# Side-chain substitutions in an antibody Fv against a 4Fe-4S ferredoxin-type protein

Target, from a bacterial 4Fe-4S ferredoxin-type domain-containing protein: MVMKKFPKITINEQWCKSCEICVEFCPKKVFDMGRFYPVVARPEDCIDCKLCEKLCPDFAITVTSPKET

Starting Fv: VH: QVQLVQSGAEVKKPGSSVKVSCKASGGNFRRLLLHWVRQAPGQGLEWMGIIVILVDFAYYNQRFKGRVTITADESTSTAYMELSSLRSEDTAVYYCARFSGLGRSYGGGFVWGQGTLVTVSS VL: DIVMTQTPLSLSVTPGQPASISCRSSQSLLLSDGISLLHWYLQKPGQSPQLLIYEASNRFSGVPDRFSGSGSGTDFTLKISRVEAEDVGVYYCMQAFTVSKTFGQGTKLEIK

The predicted pose of the binder on its target:
Amino acid sequence: MVMKKFPKITINEQWCKSCEICVEFCPKKVFDMGRFYPVVARPEDCIDCKLCEKLCPDFAITVTSPKET
Amino acid sequence: QVQLVQSGAEVKKPGSSVKVSCKASGGNFRRLLLHWVRQAPGQGLEWMGIIVILVDFAYYNQRFKGRVTITADESTSTAYMELSSLRSEDTAVYYCARFSGLGRSYGGGFVWGQGTLVTVSS
Amino acid sequence: DIVMTQTPLSLSVTPGQPASISCRSSQSLLLSDGISLLHWYLQKPGQSPQLLIYEASNRFSGVPDRFSGSGSGTDFTLKISRVEAEDVGVYYCMQAFTVSKTFGQGTKLEIK
């Protein structure tokens, strides 16, 4: 497994209500708006700032910092 | 499709305030992100700020810091932009707008209100 | 703030002739997957702006194919292959890379 320098981002589809906050406010534009909820389009650009996790009013986004494995 | 309908034209004196309304229909108002943009006569477009309605959070162009307040009323599905300490150079058409993010936007896409002329004169 | 610079600021075109408008950003608008967050709007006289081109090169629904956008990163071009009378108005580029949107100065297109 190649060790990556970028975090793992998970979106809970059942909780997300499609408010577009993460798409608009991500400073690295990691997310696109999909048909029903956002998608993690550019995970390699994530800087682990956790802004999307903190701003999500539905608590639907989890950002896990990268680890060795 | 979201539609945005704004309040009517206003004439104001220097030093006063104006509050422009933007009523949204055809979407989930609470989940909207709404931008405000203005255009002085014969001039270009200037971004003023954005409101995140769900959490009542506004982010402003620093050029307007201290003079602009953007709010929303969920019970009437209406956003407001208030500009205080008006000057003659604040004469402009004020727009509320949605700008689509990356990918496809649900509940409005790319849409502009019809604009509200605010004239500041003695 | 990302500064957007358009050239020319005005353009007078004979109907049926091509037109070209340039837009330059002070910072790259390019994402890692090749998308450039640059949009083109047309504001016809007395109207709100309307979207023509999104993400540098994609025509919005209902926009005639005589309009095309090109460029990437910092340099972008809007072309009209054959100008028609209905194309009169002011063209703006807008960067959508940051939350705070910024626009070019506008290019006024007139029929000669």

All structures and binding outcomes here are computed predictions, with no experimental measurement behind them. Numbering is sequential along each chain. Binder residues are marked heavy or light, and unmarked residues belong to the target.

The site includes a helical patch (I21, V23, E24, F25) next to the K17–E20 loop and P57, and a charged region around K29, D32, R42 and D45. In the starting design, the first lead, CDR-H2 covers I21, F25 and P57, while CDR-L1 meets K29, R42 and D45. Each mutant is built on the current lead and compared with it.

## CDR-L1 and the region around R42

The binder is altered by light D33R. Its predicted grip on the target stays about as it was, and the substitution is not kept. The aspartate's salt bridge to R42 gives way to an arginine bridge to E44 and a hydrogen bond to the A41 backbone, while light S32 gains packing against R42. One charge pair apparently substitutes for another.

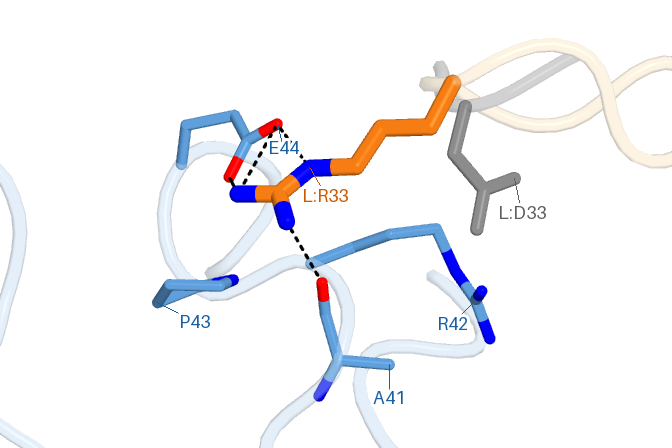
Light D33R beside A41, R42 and E44, with the old side chain gray, the new one orange and target residues blue. In every panel, a dashed line is a polar contact in that particular model; a bond that most other predictions lack is treated as absent in the text.

With heavy H35F, heavy R98S and light S32G, predicted target engagement falls far below that of the current lead. Heavy H35 only grazes E24, but the other substitutions remove side chains that form a salt bridge to E20 and a hydrogen bond to D45. Those losses may matter, although the mutant cannot be placed reliably.

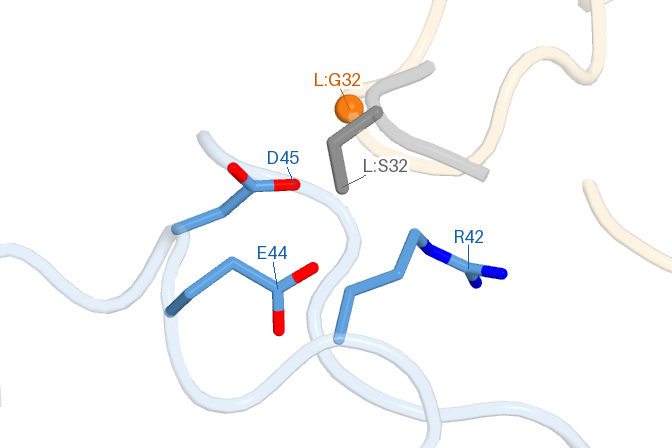
Light S32G near R42, E44 and D45, with the mutant laid onto the earlier pose.

For binding, heavy L54F, light L31S and light D33Y together are predicted to be very harmful. They replace the leucine on P57, the leucine on K29 and R42, and the acidic partner of R42. No dependable pose emerges to show what the new residues do.

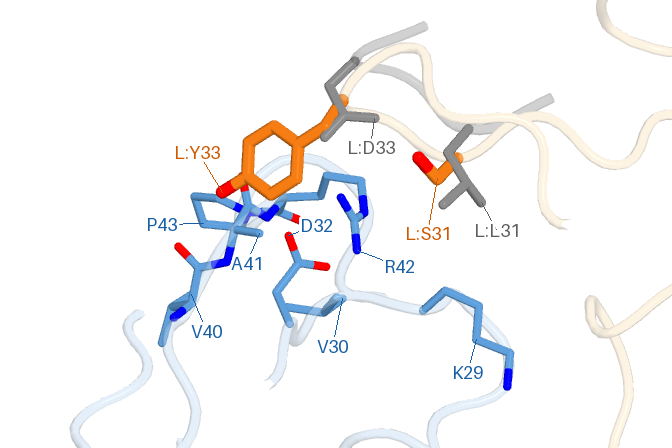
Light D33Y and light L31S near K29, D32 and R42, superposed on the earlier pose.

The binder is altered by heavy G103A, heavy R104Q and light S32D, and its predicted grip loosens. Both original heavy residues merely brush M33, whereas light S32 hydrogen-bonds to D45. An aspartate there could repel D45, though the mutant's placement is uncertain.

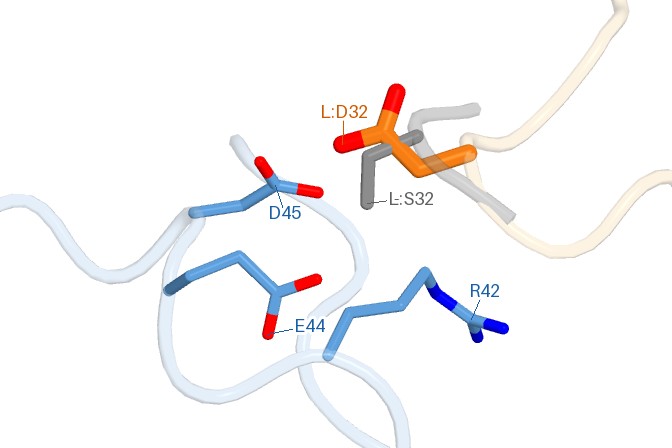
Light S32D beside R42, E44 and D45.

## The CDR3 loops and the surface from C19 to G34

For binding, heavy L33N, light F97W and light K101R are predicted to be beneficial, and this mutant becomes the current lead. Heavy position 33 trades packing on E20, I21 and E24 for a hydrogen bond to the C19 backbone. Light W97 packs against K29 and forms a backbone hydrogen bond to it, where phenylalanine made only glancing contact. Light R101 keeps the E24 salt bridge without the lysine's closeness to the like-charged K29. CDR-H2 also gains packing on K17, C19 and I21. No single substitution can be credited.

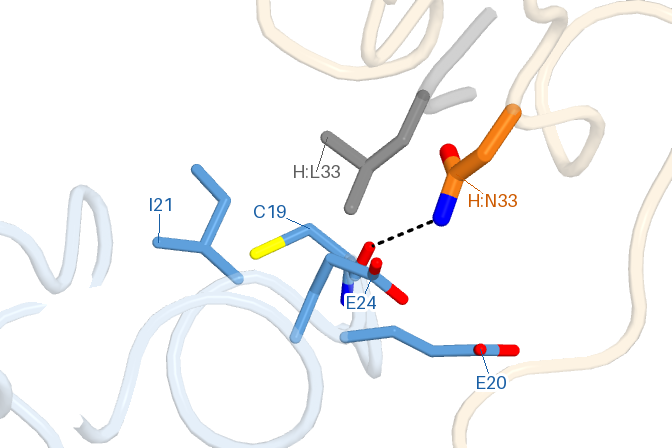
Heavy L33N among C19, E20, I21 and E24.

Heavy R31L, heavy R104L and light R101Q sharply reduce predicted engagement. The arginines supply, respectively, a hydrogen bond to the K17 backbone and salt bridges to D32 and E24. Their neutral replacements hardly reach the target, so lost polar contacts are a likely cause.

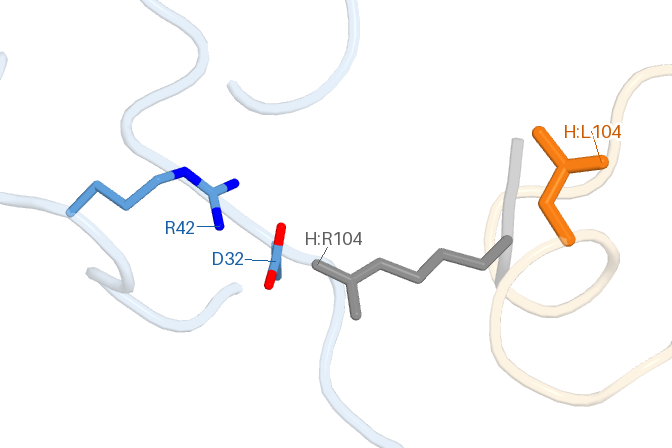
Heavy R104L with D32 and R42.

The binder is altered by heavy Y106R alone. Its predicted grip tightens, and the substitution is carried forward. Tyrosine skims G34 and arginine skims M33 and G34, so the contacts do not explain the gain.

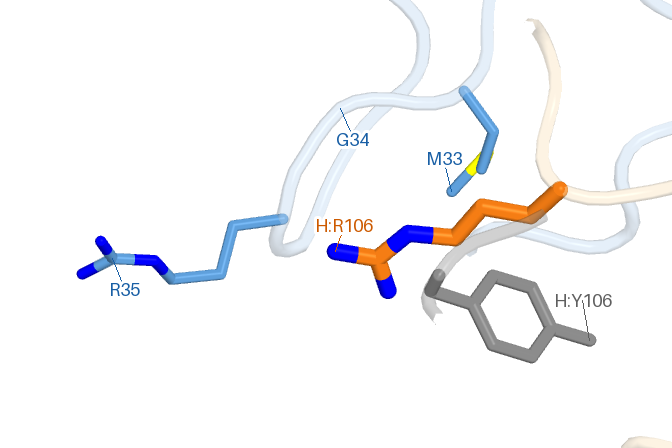
Heavy Y106R near M33, G34 and R35, with the old binder laid onto the new pose.

## CDR-H2 and neighbouring loops

For binding, heavy V52I, heavy R106G and light R101Y are predicted to be very harmful. The isoleucine keeps I21 but exchanges C19 for F25, the glycine has no stable contact, and the tyrosine offers E24 a hydrogen bond in place of a salt bridge. Heavy V55 also leaves C19 and light W97 leaves K29, suggesting a wider disturbance.

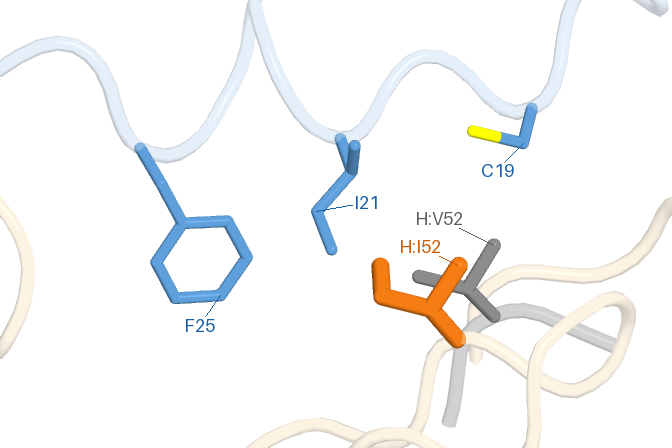
Heavy V52I with C19, I21 and F25.

With heavy N33G, heavy L54Y and light L31W, computed engagement drops steeply and no reliable pose is found. Heavy N33 makes only marginal contact in the current lead, but heavy L54 rests on K17 and C19, and light L31 on K29 and R42. Aromatic rings may be too bulky where these leucines fit.

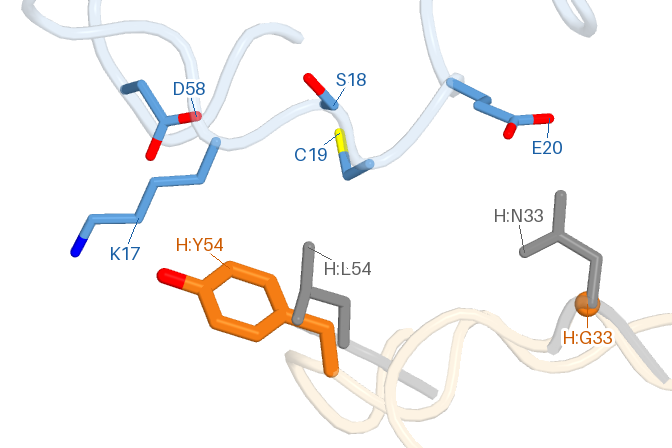
Heavy L54Y and heavy N33G near K17, C19 and E20, superposed on the earlier pose.

The binder is altered by heavy V55A, light L31N and light R101Y, and its predicted grip loosens greatly. Alanine loses the valine's packing on C19 and P57, asparagine leaves K29 and R42, and tyrosine again reduces the E24 salt bridge to a hydrogen bond. The pose shifts, with light S32 switching from D45 to D32 and heavy R31 releasing the K17 backbone.

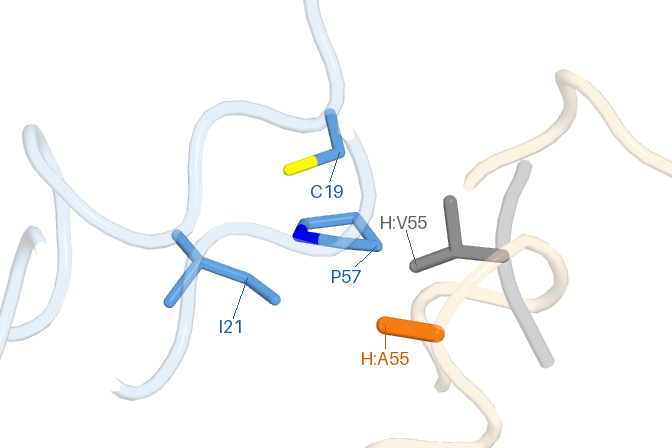
Heavy V55A with C19, I21 and P57.

For binding, heavy N33S, heavy F99P and heavy R104Q are expected to be very harmful. The first two lose faint contacts with C19, E20 and E24, and the third weakens packing on D32. These small changes explain little, although proline might distort CDR-H3.

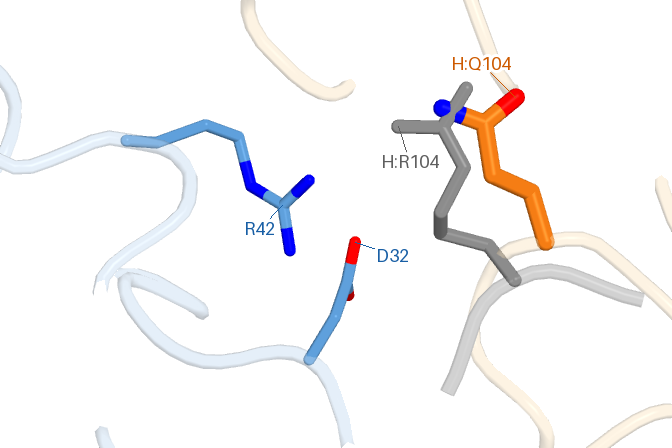
Heavy R104Q with D32 and R42.

Heavy F57M, heavy R106E and light V99H leave predicted engagement far below the current lead, without a trustworthy pose. Heavy F57 covers I21 and F25, and light V99 covers E24 and F25, so nonpolar packing may suffer. The glutamate also reverses the charge near M33 and G34.

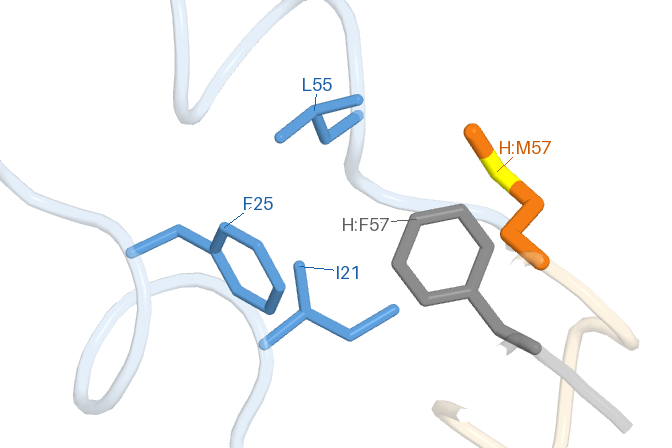
Heavy F57M with target I21, F25 and L55.

The binder is altered by heavy V55L, heavy R104K and light L31E, and its modelled grip is much weaker. In a shifted pose, the new leucine keeps P57 but trades C19 for target L55, and the lysine moves from D32 to M33. The glutamate abandons K29 and R42 and hydrogen-bonds to the M33 backbone beside D32, a probable source of repulsion. Heavy R31 and heavy L54 both lose K17.

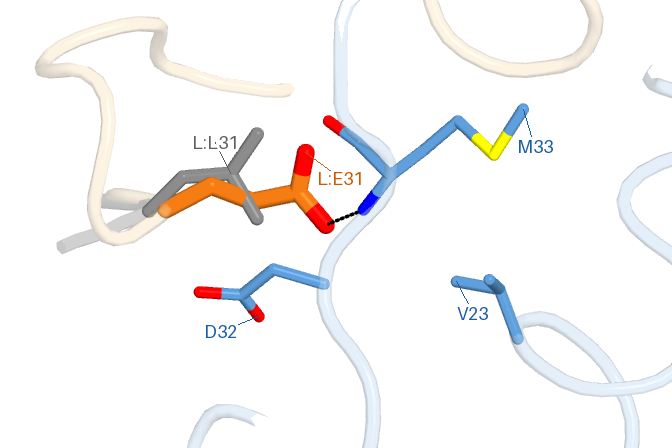
Light L31E near V23, D32 and M33, with the old binder laid onto the new pose.

## CDR-H3 and the surface around E20 and K29

For binding, heavy G107R alone is predicted to be very harmful. The glycine has no persistent target contact and the mutant's pose is unresolved, so the contacts offer no explanation.

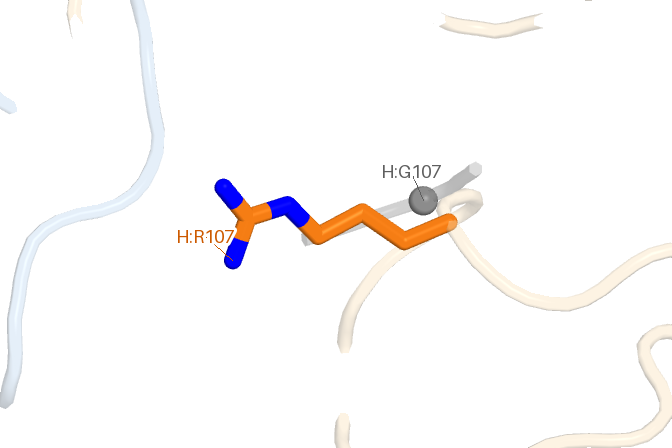
Heavy G107R, with no target residue close enough to be drawn.

Heavy N33M, heavy R104K and light L31H strongly reduce predicted engagement. Methionine gains packing on E20 and E24 and histidine retains K29 and R42, while lysine only grazes D32 and heavy L54 loses K17. These mixed changes do not readily account for so large a drop.

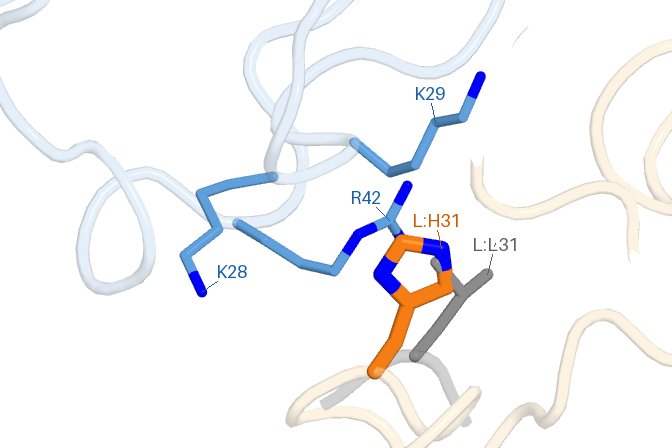
Light L31H with K28, K29 and R42.

The binder is altered by heavy I53V, heavy R106L and light W97F, and its predicted grip loosens markedly. Heavy position 53 has no lasting contact either way, and leucine loses the arginine's slight touch on M33 and G34. Phenylalanine gives up the tryptophan's packing and backbone hydrogen bond with K29, which plausibly contributes.

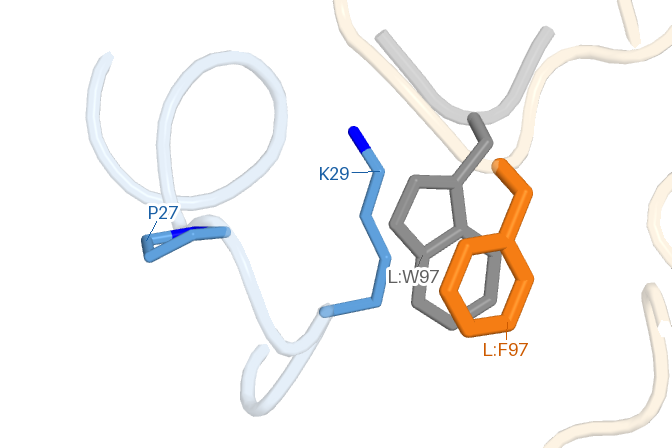
Light W97F with P27 and K29.

For binding, heavy G101R, heavy S105Y and heavy G107R are predicted to be beneficial, and the mutant becomes the current lead. Where the glycines had no stable contact, heavy R101 forms a salt bridge with E20, and heavy R107 pairs with E20 and E24 while lying against V23. Heavy Y105 packs against D32, which serine only brushed. Since heavy G107R alone is strongly disfavored, its effect appears to depend on one or both accompanying substitutions.

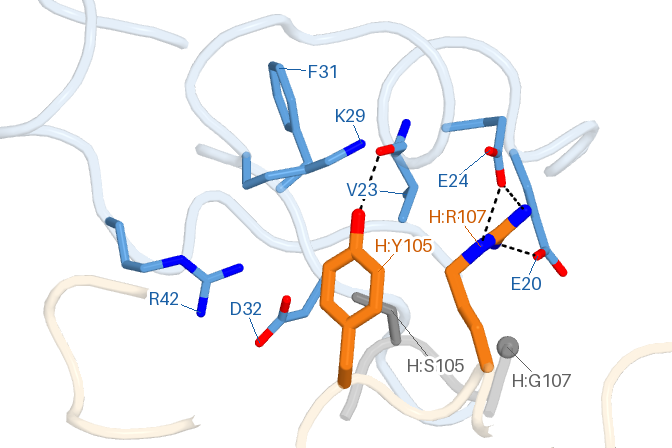
Heavy S105Y and heavy G107R with E20, V23, E24 and D32.

## The whole interface

This last mutant is the best design overall and is predicted to bind far better than the start, with moderate confidence in the modelled interface. It carries heavy N33, R101, Y105, R106 and R107, and light W97 and R101, as its substitutions.

Final Fv: VH: QVQLVQSGAEVKKPGSSVKVSCKASGGNFRRLNLHWVRQAPGQGLEWMGIIVILVDFAYYNQRFKGRVTITADESTSTAYMELSSLRSEDTAVYYCARFSRLGRYRRGGFVWGQGTLVTVSS VL: DIVMTQTPLSLSVTPGQPASISCRSSQSLLLSDGISLLHWYLQKPGQSPQLLIYEASNRFSGVPDRFSGSGSGTDFTLKISRVEAEDVGVYYCMQAWTVSRTFGQGTKLEIK

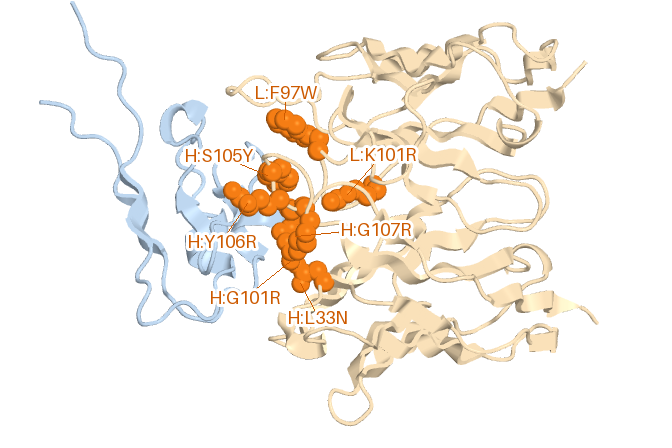
The final complex, with the target pale blue, the binder pale orange and side chains that differ from the start as orange spheres.

The predictions favor arginines facing E20 and E24, supplied by heavy R101, heavy R107 and light R101, together with heavy Y105 on D32. Heavy R106 is the only gain isolated by a single substitution. Beside these charges, the surface of C19, I21, F25 and P57 suits nonpolar side chains: aliphatic heavy V52, L54 and V55 and light V99, and aromatic heavy F57 and Y59. Heavy R31 hydrogen-bonds to the adjoining backbone at K17 and S18.

Around K29, the predictions favor packing by light W97, L31 and L37, with light S32 hydrogen-bonding to D45. Light position 33 accepts either aspartate or arginine, each finding an opposite charge.

They disfavor heavy G107R on its own, and combinations that remove the E24 salt bridge at light position 101, replace light L31 or heavy R104, or resize the CDR-H2 contact residues. Because those substitutions come in groups, their individual costs remain uncertain.